Student: A tryptophan sits on a strand of our target, the catalytic subunit of molybdopterin synthase, with a tyrosine on a loop nearby. What would suit such a surface?

The target sequence is MAAPVTVRVQRDDFDIAAEVSALCRARTDIGAVVTFSGLCRDEAGALSALELEHYPGMAEAEIERICHEAVERFGLQAATAIHRFGRMEPGANIVLVATASPHRQAAFDGANFIMDFLKTSAPFWKKEHHADGSAGDWVSAKDADDAARDRWTRR

The starting minibinder is RDLSLMRFYVQIRMPDSGRAPLLDLNGEIARRQAAYAIEENWSVAVWDEDGRLVLRYEARRRR

Predicted structure:
Amino acid sequence: MAAPVTVRVQRDDFDIAAEVSALCRARTDIGAVVTFSGLCRDEAGALSALELEHYPGMAEAEIERICHEAVERFGLQAATAIHRFGRMEPGANIVLVATASPHRQAAFDGANFIMDFLKTSAPFWKKEHHADGSAGDWVSAKDADDAARDRWTRR
Amino acid sequence: RDLSLMRFYVQIRMPDSGRAPLLDLNGEIARRQAAYAIEENWSVAVWDEDGRLVLRYEARRRR
């Protein structure tokens, strides 16, 4: 059977513990689970909200492709990626990536591989809203993560 | 031709959206996203890293 891949791009929040339980449902051959949760981080009280948008359908297709690639490349038993859009306040969930594998290192590598794609190449764009009532412009994913993406090229 | 080593700027405009940010993508990802946009009948423009326009598709009116 092909390893299950679950991908959701959604406005609504998600329950991390429930998603990890679903990842492991009805099996006893998983040796490792890695989870990464990305949160909306305040900058010393300056941020009132982060607003995220995407191209509907495209974001799901791109994330699904990278999750399937991670499963194939690292031998994962399952992968889940959930990314939110819309307006999120500091402390809110933004993203969950969870991977399952018989082996610890493969689960870590799979999760990192998926997250590096999400941070550098997934078709999301963002706007920051500030506590003083101002707002920034809509911007693409930041170039600061290009080095993380490059480490998976030809390895 | 190894598109994964080349950089492109991609702009996609859905019919019902006024927002169209410019995305800096490697060539394989740029090609996939542009192809997806064309399939959806969204407008798309792609420039290479020298600023030359290499693809333009304008959304077509439905009948």

Tutor: Rings like those offer broad faces for nonpolar side chains. All structures and binding changes here are computed, not measured. The starting design has no reliable predicted placement on the target, and it is our first template, the best design so far against which each variant is compared.

Student: Is phenylalanine in place of the binder's Pro21 a downgrade?

Tutor: Yes, a predicted downgrade. Neither version of this loop settles convincingly on the target, so contacts cannot explain it.

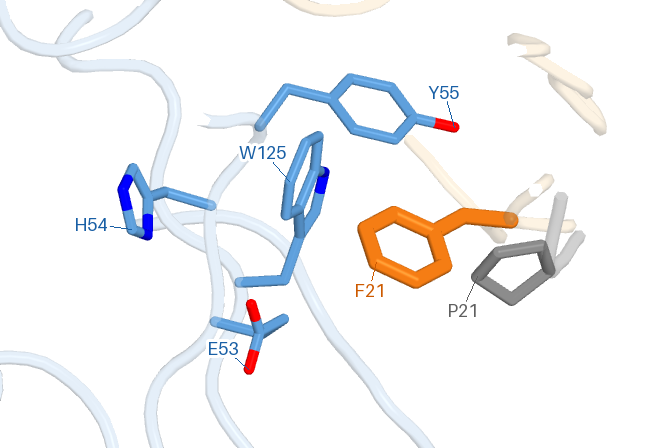
Phenylalanine in place of Pro21 near target Tyr55 and Trp125, the old binder overlaid on the new placement, with the old side chain gray, the new one orange and target residues blue. Throughout, dashed lines are the polar contacts of just the one model drawn; the discussion ignores those that don't recur across predictions.

Student: With proline in place of Arg19 and phenylalanine in place of Leu23, does binding drop?

Tutor: No, predicted binding climbs sharply, and this becomes the template. The binder now has a defined position, with Phe23, on its second strand, resting against the target's Tyr55, Pro123, Phe124 and Trp125. A flat ring plausibly suits that aromatic patch. Pro19 makes no lasting contact but may stiffen its loop, so the credit belongs to the pair.

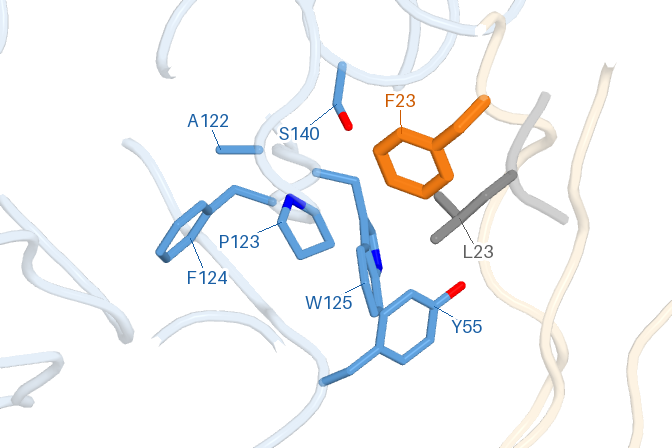
Phenylalanine in place of Leu23, with target Tyr55, Pro123, Phe124 and Trp125.

Student: Would arginine in place of Ser17 be worth keeping?

Tutor: Yes, modelled binding improves, and it joins the template. The loop serine has no consistent partner, whereas arginine forms a salt bridge with the target's Glu53. Its length and positive charge probably bring that acid within reach.

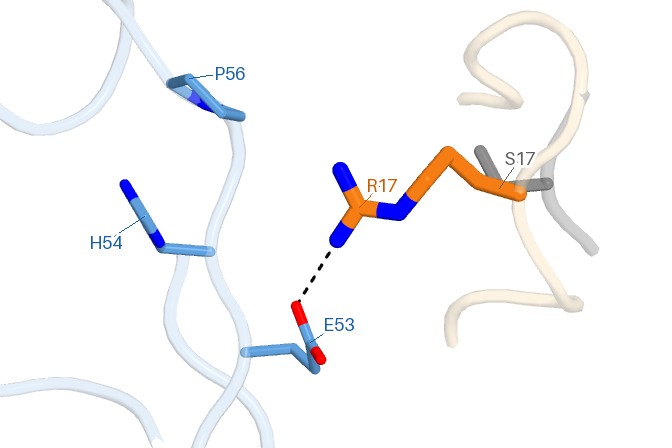
Arginine in place of Ser17, with target Glu53, His54 and Pro56.

Student: How would you characterise leucine in place of Ile29 with tryptophan in place of Tyr36?

Tutor: Very unfavourable in the prediction. Both lie on the binder's helix. Ile29 touches the target's Phe117 and Ser121, while leucine keeps only Ser121. Tryptophan still covers target Gly57 and Met58 and adds Ala61, but loses the tyrosine's hydrogen bonding to the backbone there. The binder's Ala20 also leaves Trp125, and its Arg32 and Gln33 stop resting on Glu62, suggesting a wider shift that either replacement could cause.

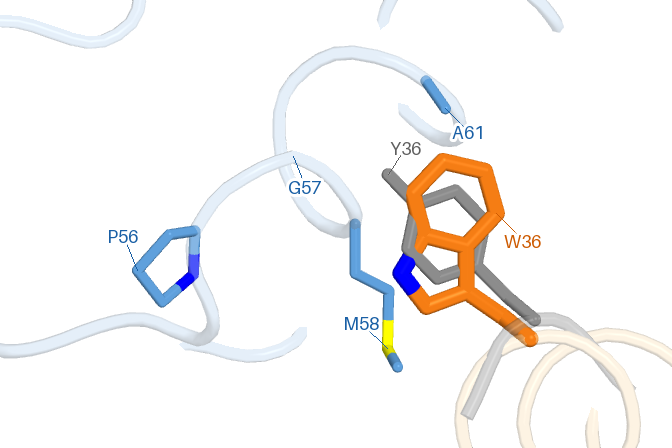
Tryptophan in place of Tyr36, with target Gly57, Met58 and Ala61.

Student: What follows from leucine in place of Ile29 with asparagine in place of Arg32?

Tutor: Computed binding becomes much weaker. Leucine only grazes the target, and the short, neutral asparagine gives up Arg32's salt bridge with target Glu62. Backbone hydrogen bonds from binder Ile12 to target Tyr55 and from binder Gln33 to target Ser121 go too. Leu29 is common to this variant and the previous one, which makes it suspect, though neither isolates it.

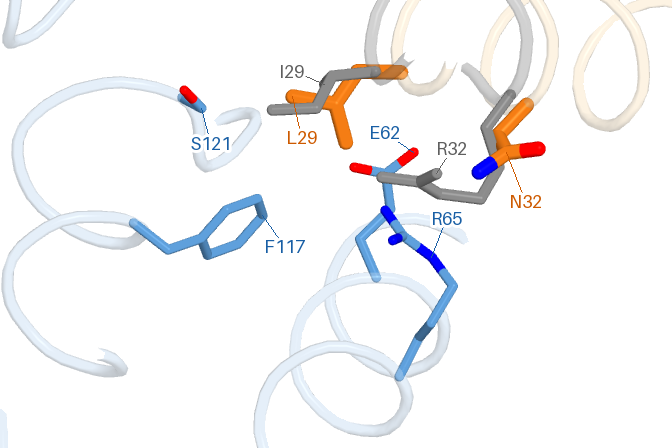
Leucine in place of Ile29 and asparagine in place of Arg32, with target Glu62, Arg65, Phe117 and Ser121.

Student: Is serine in place of Pro21 with proline in place of Phe23 likely to be harmful?

Tutor: Yes, it is predicted to be very harmful. In the template, Pro21 meets the target's Trp125 and Val139, and Phe23 spans Pro123 to Trp125 plus Ser140. The variant has no dependable placement. It strips away nonpolar surface, and proline, lacking a backbone NH, may also disrupt the strand.

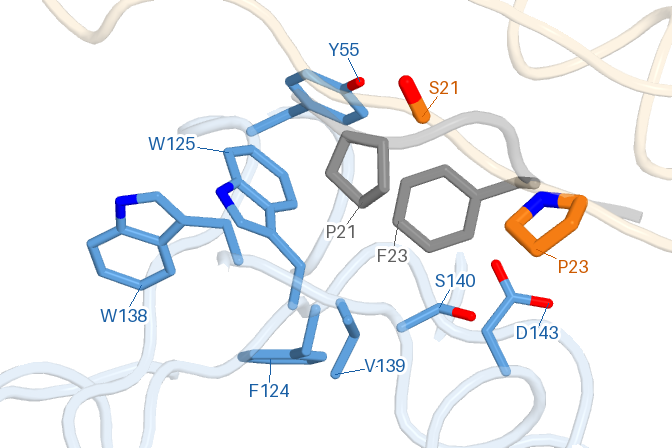
Serine in place of Pro21 and proline in place of Phe23, overlaid on the template's placement near target Phe124, Trp125, Val139 and Ser140.

Student: Should histidine in place of Leu22 with glutamine in place of Arg32 count as a downgrade?

Tutor: Yes, a large predicted one, and the binder's position becomes uncertain. Leu22, in a loop, only brushes the target's Ser140 and Asp143, so any role it has may lie in the binder's own shape. Glutamine cannot reproduce Arg32's charge pairing with Glu62. Either could matter.

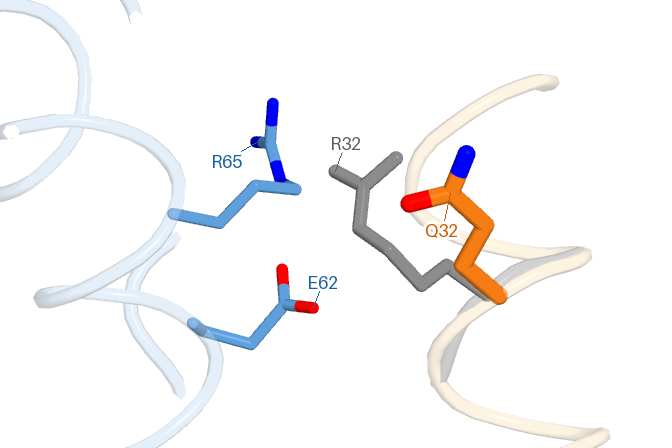
Glutamine in place of Arg32, overlaid on the template's placement near target Glu62 and Arg65.

Student: Judge methionine in place of Ala20 with aspartate in place of Gln33. Does binding fall?

Tutor: Yes, computed binding falls steeply, with no clear docking. Ala20 in the loop nestles against the target's Tyr55 and Trp125, where methionine may be too bulky. Gln33 on the helix touches Met58 and Glu62 and hydrogen bonds to Ser121's backbone. Aspartate is shorter and would bring negative charge near Glu62.

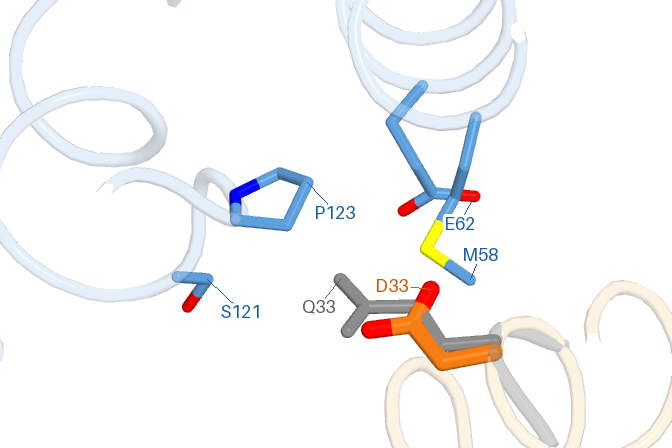
Aspartate in place of Gln33, overlaid on the template's placement near target Met58, Glu62 and Ser121.

Student: Would isoleucine in place of Ala20 with leucine in place of Phe23 be worth adopting?

Tutor: No, predicted binding declines greatly. Isoleucine keeps alanine's partners, but leucine loses the ring's hold on target Pro123, Phe124 and Trp125, merely skimming Tyr55 and Ser140. Being hydrophobic may not suffice at position 23, although Ile20 could share the blame.

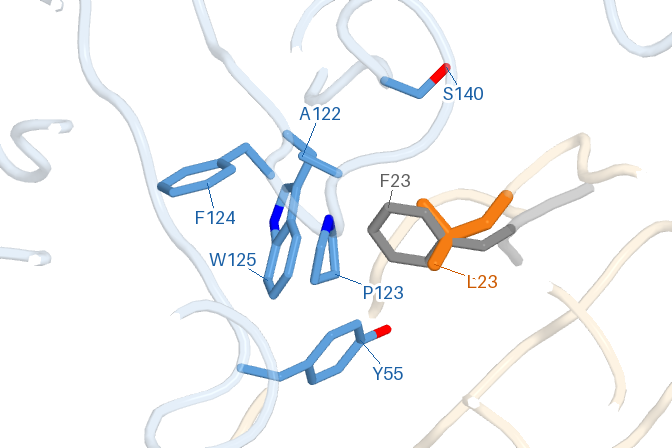
Leucine in place of Phe23, with target Tyr55, Pro123, Phe124, Trp125 and Ser140.

Student: What is the effect of phenylalanine in place of Tyr36?

Tutor: Neutral: modelled binding is about the same, and the template keeps tyrosine. Removing the hydroxyl ends hydrogen bonding to the backbone of target Gly57 and Met58, and the binder's Trp42 slips off Met58. The ring still lies on both target residues, so it seems to matter more than the hydroxyl.

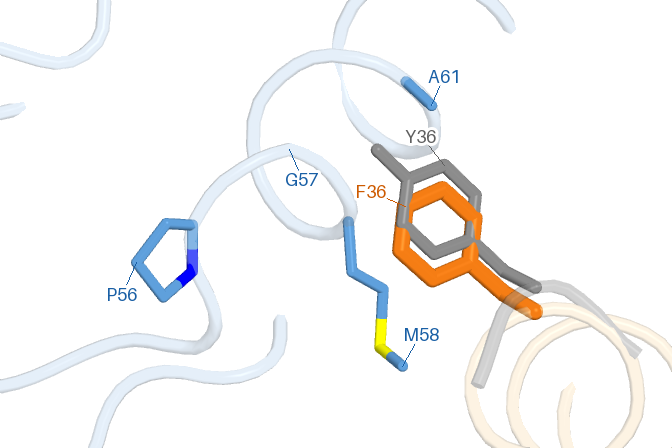
Phenylalanine in place of Tyr36, with target Gly57 and Met58.

Student: What consequence does leucine in place of Ile12 with glycine in place of Pro21 have?

Tutor: Expected binding becomes far weaker, and the binder cannot be placed with confidence. Ile12, on the first strand, makes a backbone hydrogen bond to the target's Tyr55 and leans on Tyr55 and Met58. Leucine favours strands less, while glycine removes the proline's contact with Trp125 and may loosen the loop. Their shares cannot be separated.

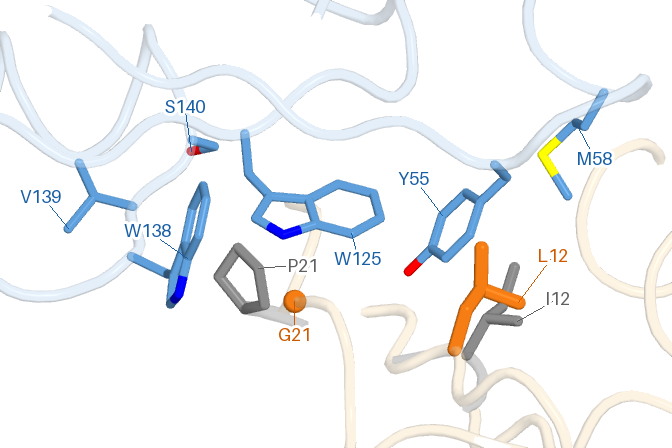
Leucine in place of Ile12 and glycine in place of Pro21, overlaid on the template's placement near target Tyr55, Met58 and Trp125.

Student: Is leucine in place of Ala20 with tyrosine in place of Gln33 likely to hurt?

Tutor: Yes, severely, according to the prediction. Both keep the old contacts, with Leu20 adding target Trp138 and Tyr33 adding Pro123. New backbone hydrogen bonds even form to target His54 and Trp125. However, the binder's Phe23 shifts from Pro123 and Phe124 toward Ser121, and Pro21 leaves Val139. The added bulk may spoil the fit, though the contacts alone do not account for so large a loss.

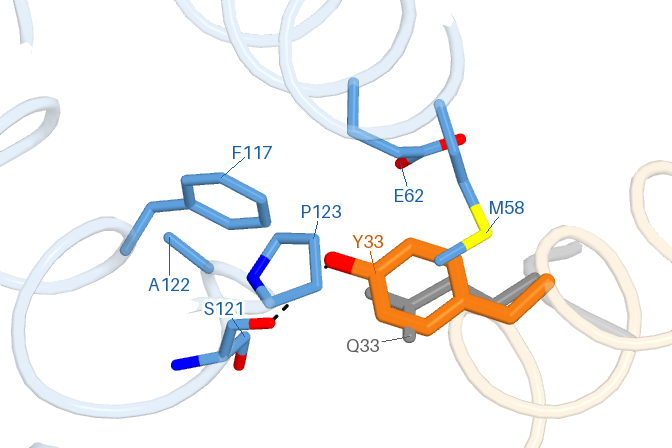
Tyrosine in place of Gln33, with target Met58, Glu62, Ser121 and Pro123.

Student: Is glycine in place of Ala20 with arginine in place of Gln33 a step down?

Tutor: No, a predicted upgrade, and the new template. Arg33 retains Met58 and the hydrogen bond to Ser121's backbone, reaches Pro123 and forms a salt bridge with Glu62. Gly20 leaves Trp125 and hardly meets Tyr55. The binder's Tyr36 gains Ala61, while Pro21 loses Val139, Phe23 loses Phe124 and Ile29 loses Ser121. The charge pairing is an attractive explanation, but glycine may contribute by making room.

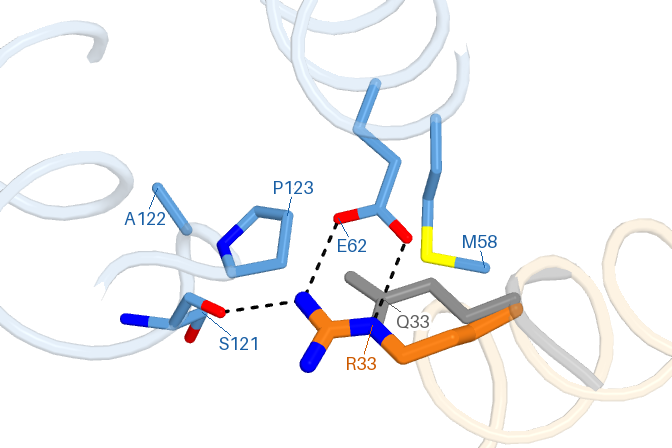
Arginine in place of Gln33, with the old binder overlaid on the new placement near target Met58, Glu62, Ser121 and Pro123.

Student: Does binding drop with tyrosine in place of Phe23?

Tutor: Yes, predicted binding drops sharply. Tyrosine keeps target Pro123 and gains a hydrogen bond to Phe124's backbone, but loses Trp125 and Ser140. Accommodating the hydroxyl probably pulls the ring away from them. As a lone replacement, this is direct evidence that position 23 is selective.

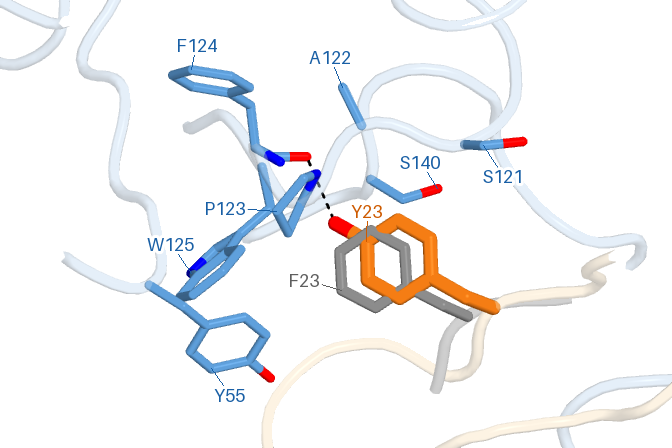
Tyrosine in place of Phe23, with target Pro123, Phe124, Trp125 and Ser140.

Student: Would tyrosine in place of Phe23 be worth keeping alongside lysine in place of Arg32?

Tutor: No, computed binding again declines greatly. Tyr23 makes the same trade. Lysine, like Arg32 in this template, lies against the target's Arg65, positive charge beside positive charge. Tyrosine alone is enough for a large loss, so we learn only that lysine does not rescue it.

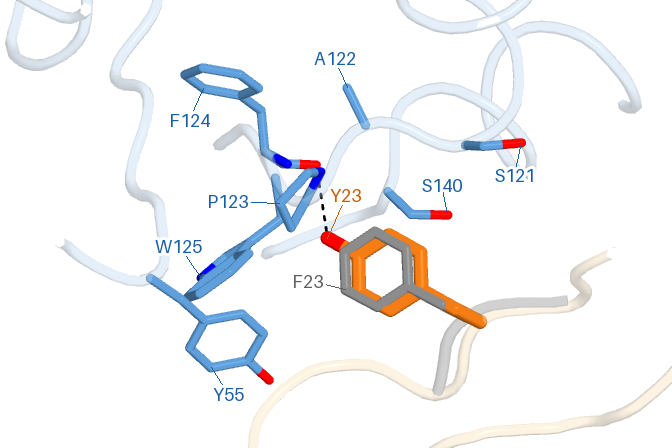
Tyrosine in place of Phe23, with target Tyr55, Pro123, Phe124 and Trp125.

Student: How would you describe histidine in place of Arg33?

Tutor: Unfavourable: modelled binding suffers. Shorter and mostly neutral, histidine touches target Met58, Glu62 and Pro123 but loses the salt bridge and the hydrogen bond to Ser121. The binder's Tyr36 loses Ala61 and its bond to Gly57, and Trp42 leaves Met58. Arg32 now pairs with Glu62, and Phe23 regains Tyr55 and Phe124, apparently without compensating. That supports a role for arginine's reach and charge.

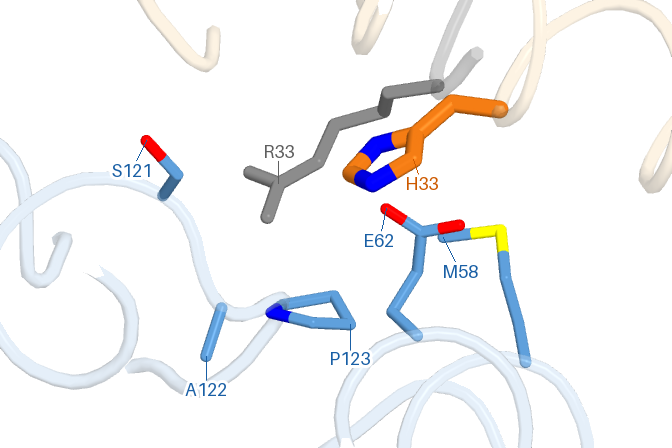
Histidine in place of Arg33, with target Met58, Glu62, Ser121 and Pro123.

Student: Which design is best overall?

Tutor: The template carrying Arg17, Pro19, Gly20, Phe23 and Arg33. Its predicted binding is far better than the starting design's, and its interface is modelled with confidence.

Its sequence is RDLSLMRFYVQIRMPDRGPGPLFDLNGEIARRRAAYAIEENWSVAVWDEDGRLVLRYEARRRR

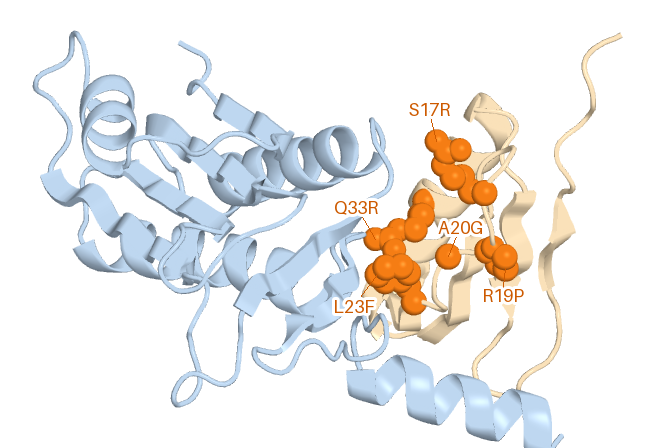
The whole final complex, with the target pale blue, the binder pale orange and side chains that differ from the start as orange spheres.

Student: So what does this target want from a binder?

Tutor: The predictions favour phenylalanine at binder position 23 against the target's Pro123 and Trp125, with Pro21 also on Trp125. They favour arginine at 33, pairing with Glu62 and bonding to Ser121's backbone, and arginine at 17, although its bridge to Glu53 is not among the final contacts. Position 36 suits tyrosine or phenylalanine over Gly57 and Met58. The binder's Ile12, Met14 and Trp42 surround target Tyr55, while Leu25 meets Ser121 and Ile29 meets Phe117, though none of these is tested alone.

They argue against tyrosine at 23 and histidine at 33. More tentatively, since the evidence comes from paired replacements, avoid bulk at 20, leucine or proline at 23, leucine at 29, a neutral residue at 32 and an acid at 33. Above all, they disfavour gaining a contact at the cost of Phe23's fit against the target.